# Mutating a minibinder against phosphopantetheine adenylyltransferase

The target was phosphopantetheine adenylyltransferase, an enzyme of coenzyme A biosynthesis, from a TACK group archaeon. Its site combined hydrophobic and aromatic side chains on strands with loops carrying polar, charged and hydrophobic residues.

Target sequence: MLMFDTVATGGTFDILHKGHYALLLKAFEVGKFVIIGMSSDKYVTLKKKKITNKYSVRLKNLKRFIKQEFNKFNYSIYELNDFYGPTILTKEIQAIVTTETTKENCIKINELRSSKDLPKLEIIVVPLVGDKQGKVISSTRIREGEIDINGKKLTS

Starting binder, 79 residues: PADAERESFEEIRQEINEFRRRIGDLRARISEEASDLFEEAIERLEFLLSAAENGDLTEEQLRAAVRLFQRIFEAAIRQ

This is the structural model for those sequences.
């Protein structure tokens, strides 16, 4: 298995679900150290994205999630005010774990890295996680009460 | 191997302390917000060192973290 010195991943991590599990699992599988970008409240507002939880709550929930699901300590959470964060600052970040829906940001990150004479990141795409009907599990569907964190439909 | 690992963790502790000193030396030249962010990084590195000493992560993982944050700091002050 290929091991990178540091692997990046990122997201809003508002309501944690099976999709976030898959993303983080891959990051911990391939990285000696994982840097996790979490969108600031300011950045969420700038992008006009709806969220349930403020940054401090999302941070606490993510730390608990990682402890419970992986029991791993080899990570740090970095507050993002843009789409790239620390990924354009150093060659020590060697790969980025993403999904098909966020892959375009990673391509843009590699354009920025090239302009700074940094090596391109390896882009590792994790499949989106679906419910029983194959529809993608998302924080929006959970926030709106359509499904639970496992993608199970709710009665009301 | 236990003595070598203890010597390595002491070396890494010295690196973290030197990183803290460098941030302190630059405090007057960087914003309070930037200073707070780098202080948080130091706190994380101290936590990771403690975790490594308890066997919760490897020396290699700890060195990767230290190297990462040092490089982020260097790049940030250059901007």

All structures and binding effects here were computed rather than measured, and may be mistaken.

The binder's helix 3 lay against target F33, I35, P86, L89 and I93, with salt bridges to target K32 and E92. Helix 2 and the connecting loop met target F73, N74 and Y75. Each round mutated the running best, initially the starting binder, and mutations were carried forward only where stated.

## Round 1: R44->A + F69->P

Binder R44, in helix 2, hydrogen-bonded to the backbone of target F73 and Y75, while binder F69, in helix 3, rested against target S76. For this binder, the pair was predicted to hinder binding greatly. No reliable pose emerged. Alanine cannot make those side-chain hydrogen bonds and proline disrupts helices, so either could have been responsible.

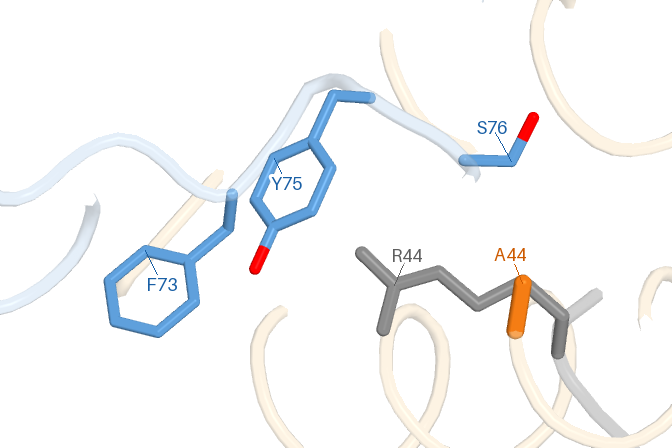
Binder R44->A beside target F73, Y75 and S76, with the old side chain gray, the new one orange and target residues blue. The close-ups each come from a single predicted structure, whose polar contacts are dashed; the discussion ignores those that don't recur across predictions.

## Round 2: R44->V + L68->N

Binder R44 bonded to the target backbone, and L68, in helix 3, nestled among target T6, F33, I35 and I93. Judged against the running best, the variant's predicted hold was far looser. Its placement was uncertain. Burying a polar amide in a greasy patch was plausibly costly, but that effect could not be separated from losing the arginine.

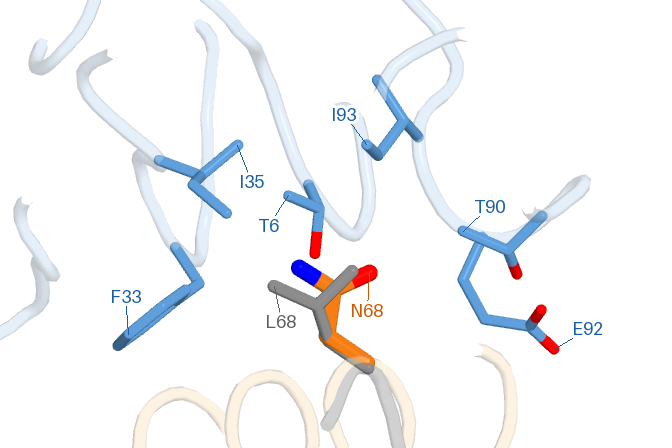
Binder L68->N, laid onto the earlier pose, among target T6, F33, I35 and I93.

## Round 3: R71->W

Binder R71, in helix 3, formed a salt bridge with target E92. The computed outcome of R71->W was a strongly destabilized complex. Tryptophan leaned on target T90 instead. Binder R44 and I72 gained contacts, but binder L68, F69 and A75 parted from target T6, S76 and L89, respectively. The bulky ring may have unseated the helix.

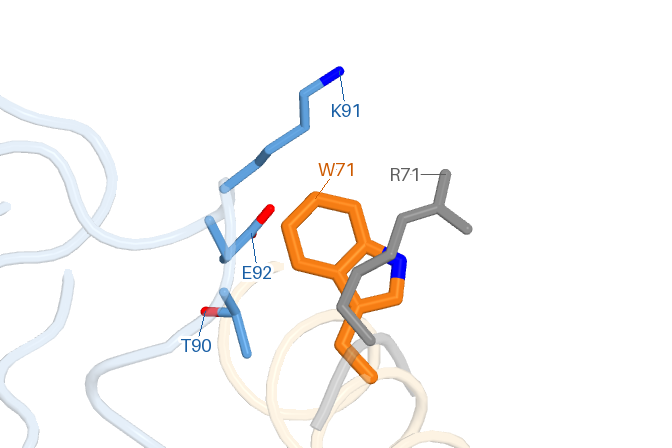
Binder R71->W near target T90, K91 and E92.

## Round 4: A65->L

Binder A65, in helix 3, set its methyl group against target F33. If I had to sum up the prediction for A65->L, it'd be much worse. The variant found no dependable pose, suggesting that the helix sat too close to the target to accommodate leucine.

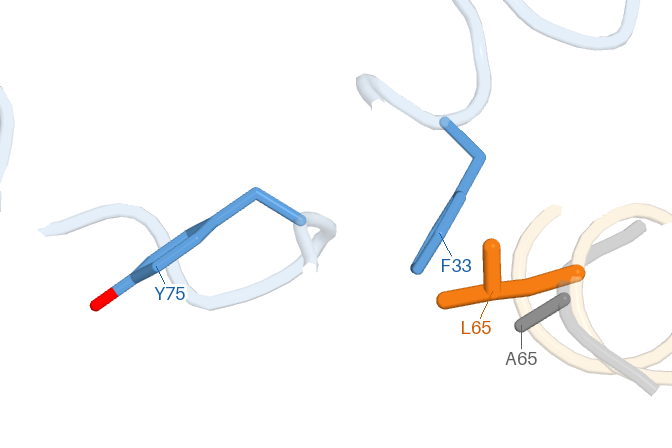
Binder A65->L, laid onto the earlier pose, near target F33 and Y75.

## Round 5: L37->N

Binder L37, in helix 2, had no consistent contact with the target. For this binder, L37->N was predicted to help binding, and it joined the running best. Asparagine settled against target Y78 and E79 and hydrogen-bonded to the latter's backbone. Binder R44 also gained packing with target Y75 and S76, and binder L48 with target F73. The short amide probably gave helix 2 another anchor, using a bond leucine's side chain cannot make.

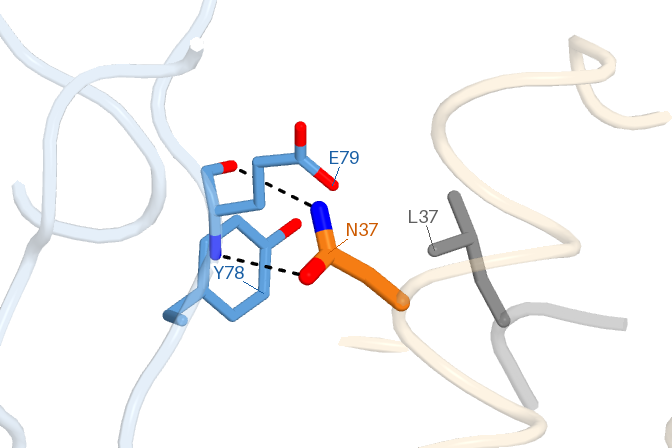
Binder L37->N beside target Y78 and E79.

## Round 6: N37->I + A65->W

Binder N37 now held target Y78 and E79, while binder A65 still met target F33. Against the running best, this variant's modelled grip was much looser. It could not be placed with confidence. Isoleucine removed the hydrogen-bonding amide and tryptophan likely crowded the interface, though their shares were unknown.

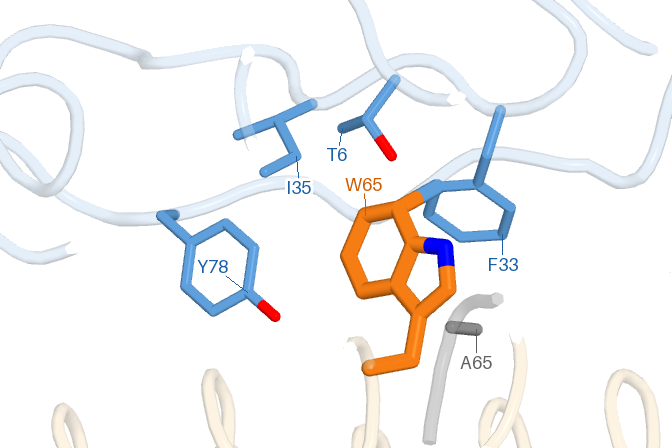
Binder A65->W with target T6, F33, I35 and Y78.

## Round 7: A75->I

Binder A75, late in helix 3, touched target L89. The predicted outcome of A75->I was a far less stable complex. Isoleucine kept the same partner, so the contacts did not explain the loss. Its extra bulk may have fitted poorly.

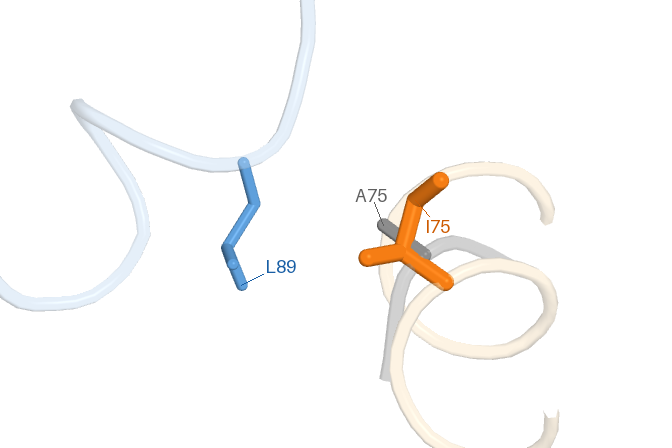
Binder A75->I beside target L89.

## Round 8: A75->M

Binder A75, next to target L89, became a flexible, unbranched methionine. Summed up briefly, the prediction was far worse. Methionine still met target L89, but the pose shifted. Binder N37 lost target Y78 and traded its backbone bond for another hydrogen bond to target E79, whose negative charge now lay near binder E33. Accommodating the longer side chain seemingly disturbed distant contacts.

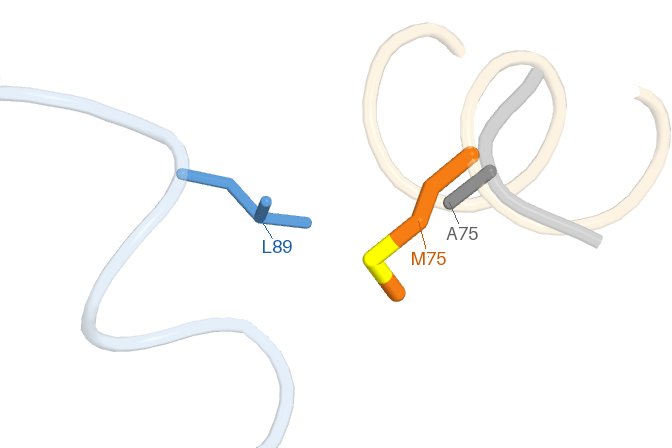
Binder A75->M beside target L89, with the old binder laid onto the new pose.

## Round 9: L57->A + R71->A

Binder L57, in the loop, touched target N74, and binder R71 lay against target E92. For this binder, the two truncations were expected to hinder binding. Binder A57 had no steady partner, and A71 met target T90. Binder E60 lost its salt bridge to target K32, although binder R67 gained one to target D5. Lost loop packing may have mattered, but neither mutation was tested alone.

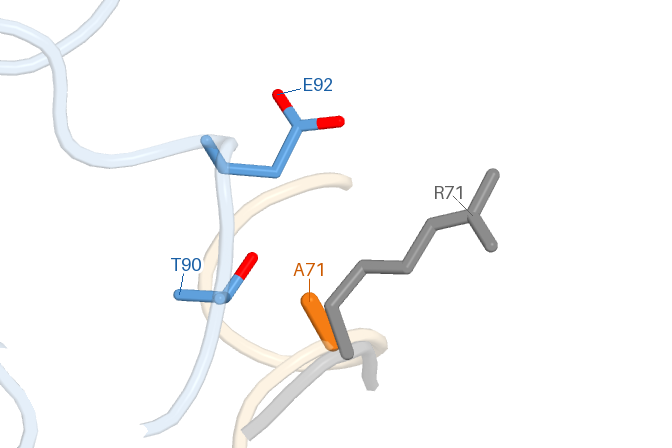
Binder R71->A near target T90 and E92.

## Round 10: R44->E

Binder R44 bonded to the backbone of target F73 and Y75 and lay along target Y75 and S76. Judged against the running best, the variant's computed hold was far looser. Glutamate kept only the contact with target S76, and binder N37 lost its backbone bond too. The likely reason was that arginine donates hydrogen bonds to backbone carbonyls, which a carboxylate cannot do.

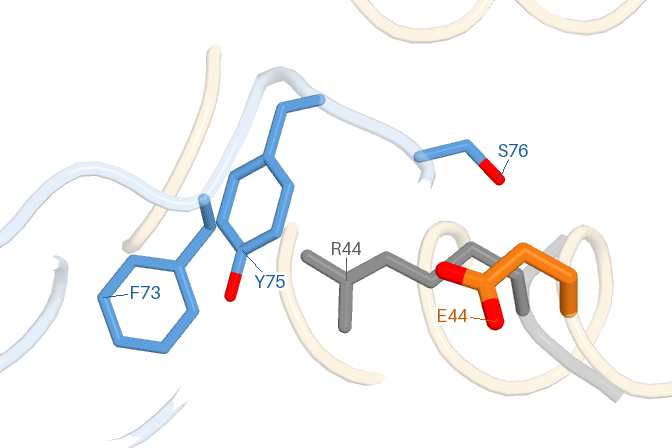
Binder R44->E beside target F73, Y75 and S76.

## Round 11: A75->L

Binder A75, which contacted target L89, became leucine. The modelled outcome was a greatly destabilized complex. Leucine reached both target L89 and T90, so added contact did not guarantee improvement. Because leucine suits helices well, size seemed the likeliest problem shared with isoleucine and methionine.

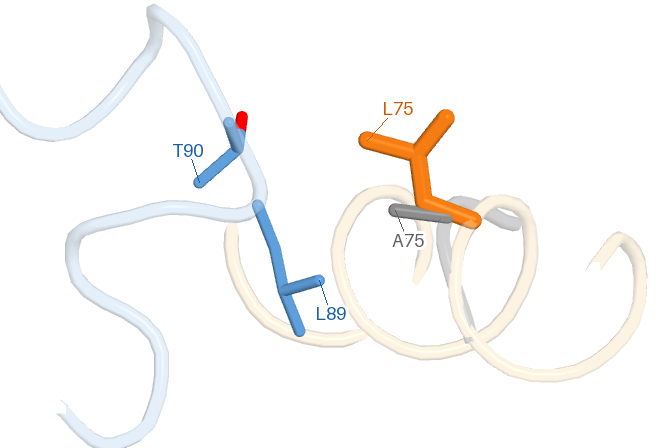
Binder A75->L beside target L89 and T90.

## Round 12: N37->F

Binder N37 touched target Y78 and bonded to the backbone of target E79. In a word, the prediction for N37->F was worse. Phenylalanine retained target Y78 but lost E79, and binder R44 lost its packing against target Y75 and S76. Aromatic contact apparently could not replace the polar anchor.

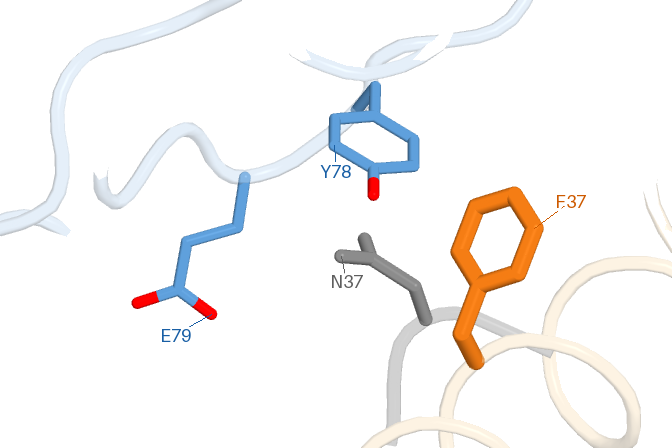
Binder N37->F beside target Y78 and E79.

## Round 13: Q61->S + A65->F

In helix 3, binder Q61 touched target N74 and binder A65 faced target F33. For this binder, the pair was predicted to hinder binding severely. No trustworthy pose resulted. Crowding by phenylalanine would agree with A65->L, although shortening the glutamine might also have contributed.

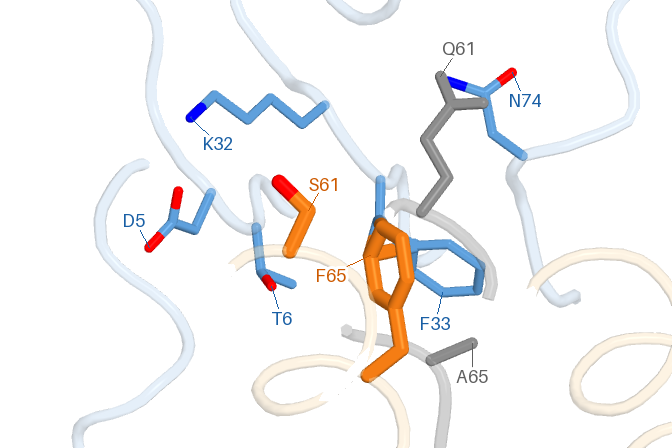
Binder Q61->S + A65->F near target K32, F33 and N74.

## Round 14: A65->Y

Binder A65, against target F33, became tyrosine. Compared with the running best, the variant's predicted hold was much looser. Its position on the target was unresolved. The neighboring aromatic ring might seem to invite stacking, but there was probably no room for a second one.

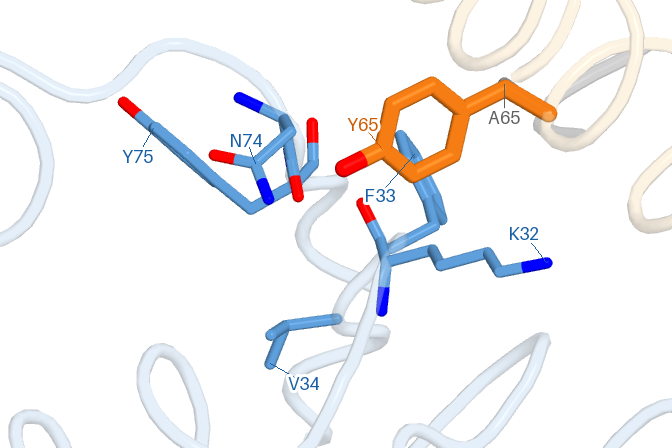
Binder A65->Y, laid onto the earlier pose, near target K32, F33, V34, N74 and Y75.

## Round 15: E40->Q + A64->I

Binder E40, in helix 2, had no steady partner, while A64, in helix 3, only grazed target D5 and F33. The predicted outcome was a more stable complex, and both mutations joined N37 in the running best.

Binder I64 packed against target D5 and K32, and binder Q40 brushed target Y55 and E79. Binder Q61 gained a hydrogen bond to the backbone of target K32, though binder E60 neared the like-charged target D5 and binder L48 left target F73. Isoleucine may have filled a gap, and glutamine may have eased repulsion near target E79, but neither could be credited separately.

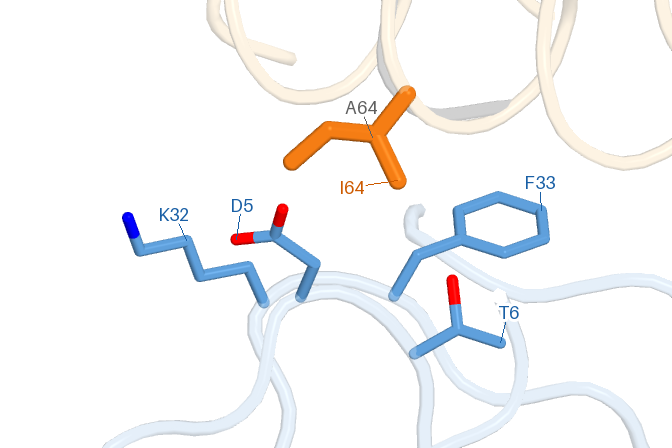
Binder A64->I among target D5, T6, K32 and F33.

## Round 16: E60->P + A65->G

Binder E60, early in helix 3, formed a salt bridge with target K32 near target D5, and binder A65 met target F33. If I had to give the prediction one word, it'd be worse. Proline made no lasting contact, glycine scarcely reached target F33, and binder N37 lost packing with target Y78 and E79. The missing salt bridge, thinner packing or a more flexible helix could each have contributed.

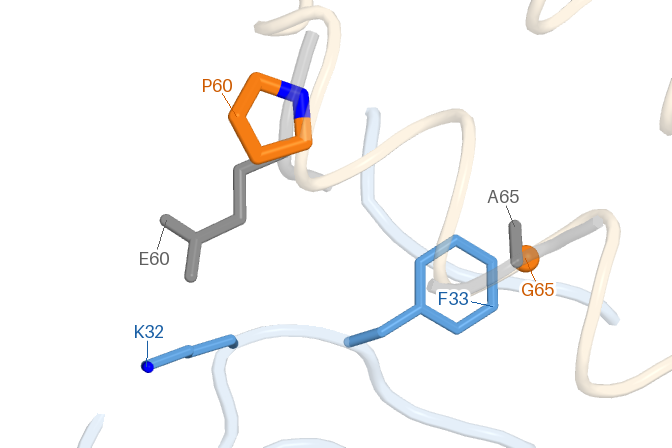
Binder E60->P + A65->G beside target K32 and F33.

## Round 17: A65->V + R67->Y

Binder A65 touched target F33, and binder R67, also in helix 3, formed a salt bridge with target E92. For this binder, the pair was computed to hinder binding greatly. No convincing pose appeared. Even valine may have been too large, but the simultaneous loss of the arginine's charge left that uncertain.

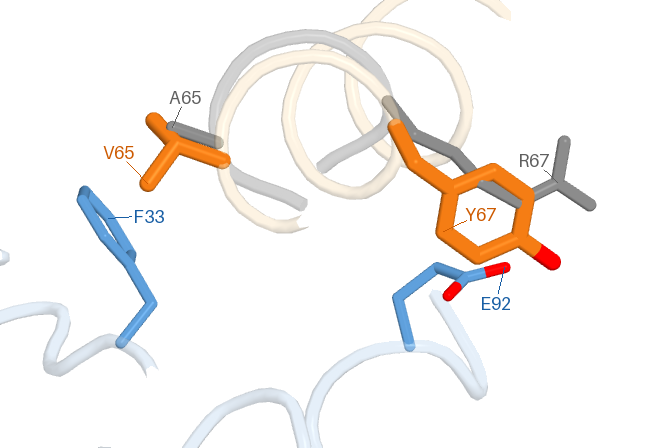
Binder A65->V + R67->Y, laid onto the earlier pose, near target F33 and E92.

## Round 18: L68->M + A75->G

Binder L68 sat among target T6, F33, I35 and I93, and binder A75 met target L89. Judged against the running best, the variant's expected hold was far looser. Methionine exchanged target F33 for E92, glycine only skimmed target L89, and binder F69 lost target I35. Hydrophobic packing probably suffered at both mutated positions, in unknown proportions.

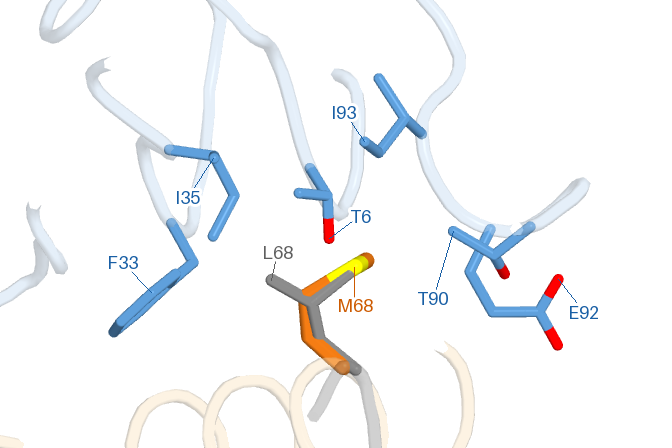
Binder L68->M among target T6, F33, I35, E92 and I93.

## Round 19: R71->N

Binder R71 lay against target E92, by now without a salt bridge. The predicted outcome of R71->N was an essentially unchanged complex, and the running best kept its arginine. Asparagine preserved the contact with target E92, suggesting that a positive charge was dispensable here.

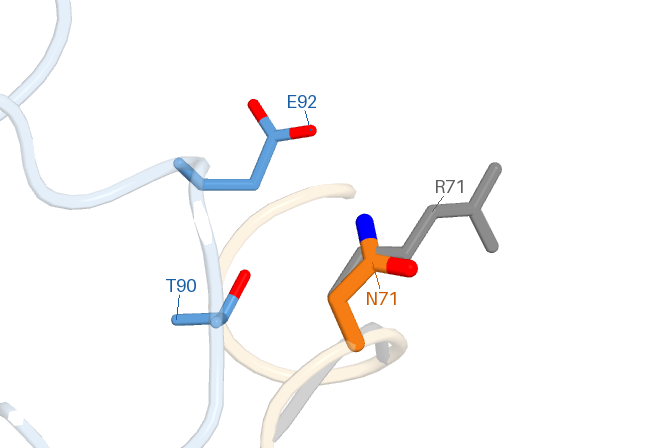
Binder R71->N near target T90 and E92.

## The final design: L37->N + E40->Q + A64->I

The overall best came from round 15. It was predicted to bind far better than the start, with a confidently modelled interface.

Final sequence: PADAERESFEEIRQEINEFRRRIGDLRARISEEASDNFEQAIERLEFLLSAAENGDLTEEQLRIAVRLFQRIFEAAIRQ

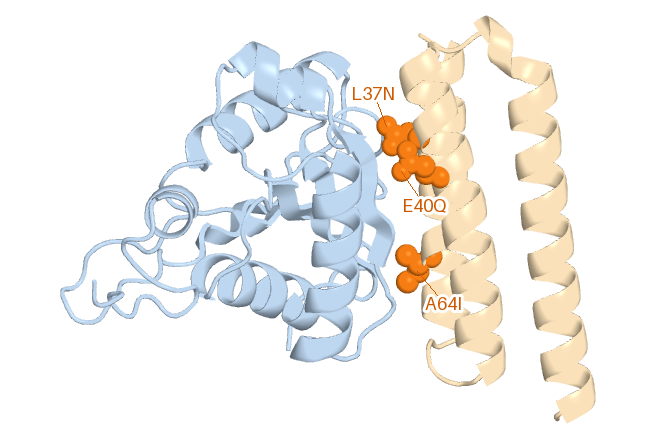
The whole final complex, with the target pale blue, the binder pale orange and the side chains of L37->N + E40->Q + A64->I as orange spheres.

## What this target wants from a binder

On binder helix 2, the predictions favored side chains that hydrogen-bond to the target backbone: N37 for target E79, and R44 for target F73 and Y75. On helix 3, they favored keeping L68 in the hydrophobic patch around target F33 and I35, flanked by small alanines at binder positions 65 and 75. Binder I64, against target D5 and K32, was favored together with neutral Q40. Binder position 71 accepted either arginine or asparagine beside target E92. Support for keeping binder L57, E60, Q61, R67, L68 and F69 was less direct, since each changed only in pairs.

The predictions argued against bulk at binder positions 65 and 75, glutamate at 44, tryptophan at 71 and hydrophobic residues at 37. Every variant introducing proline or glycine into helix 3 also fared worse, though always with a second mutation present.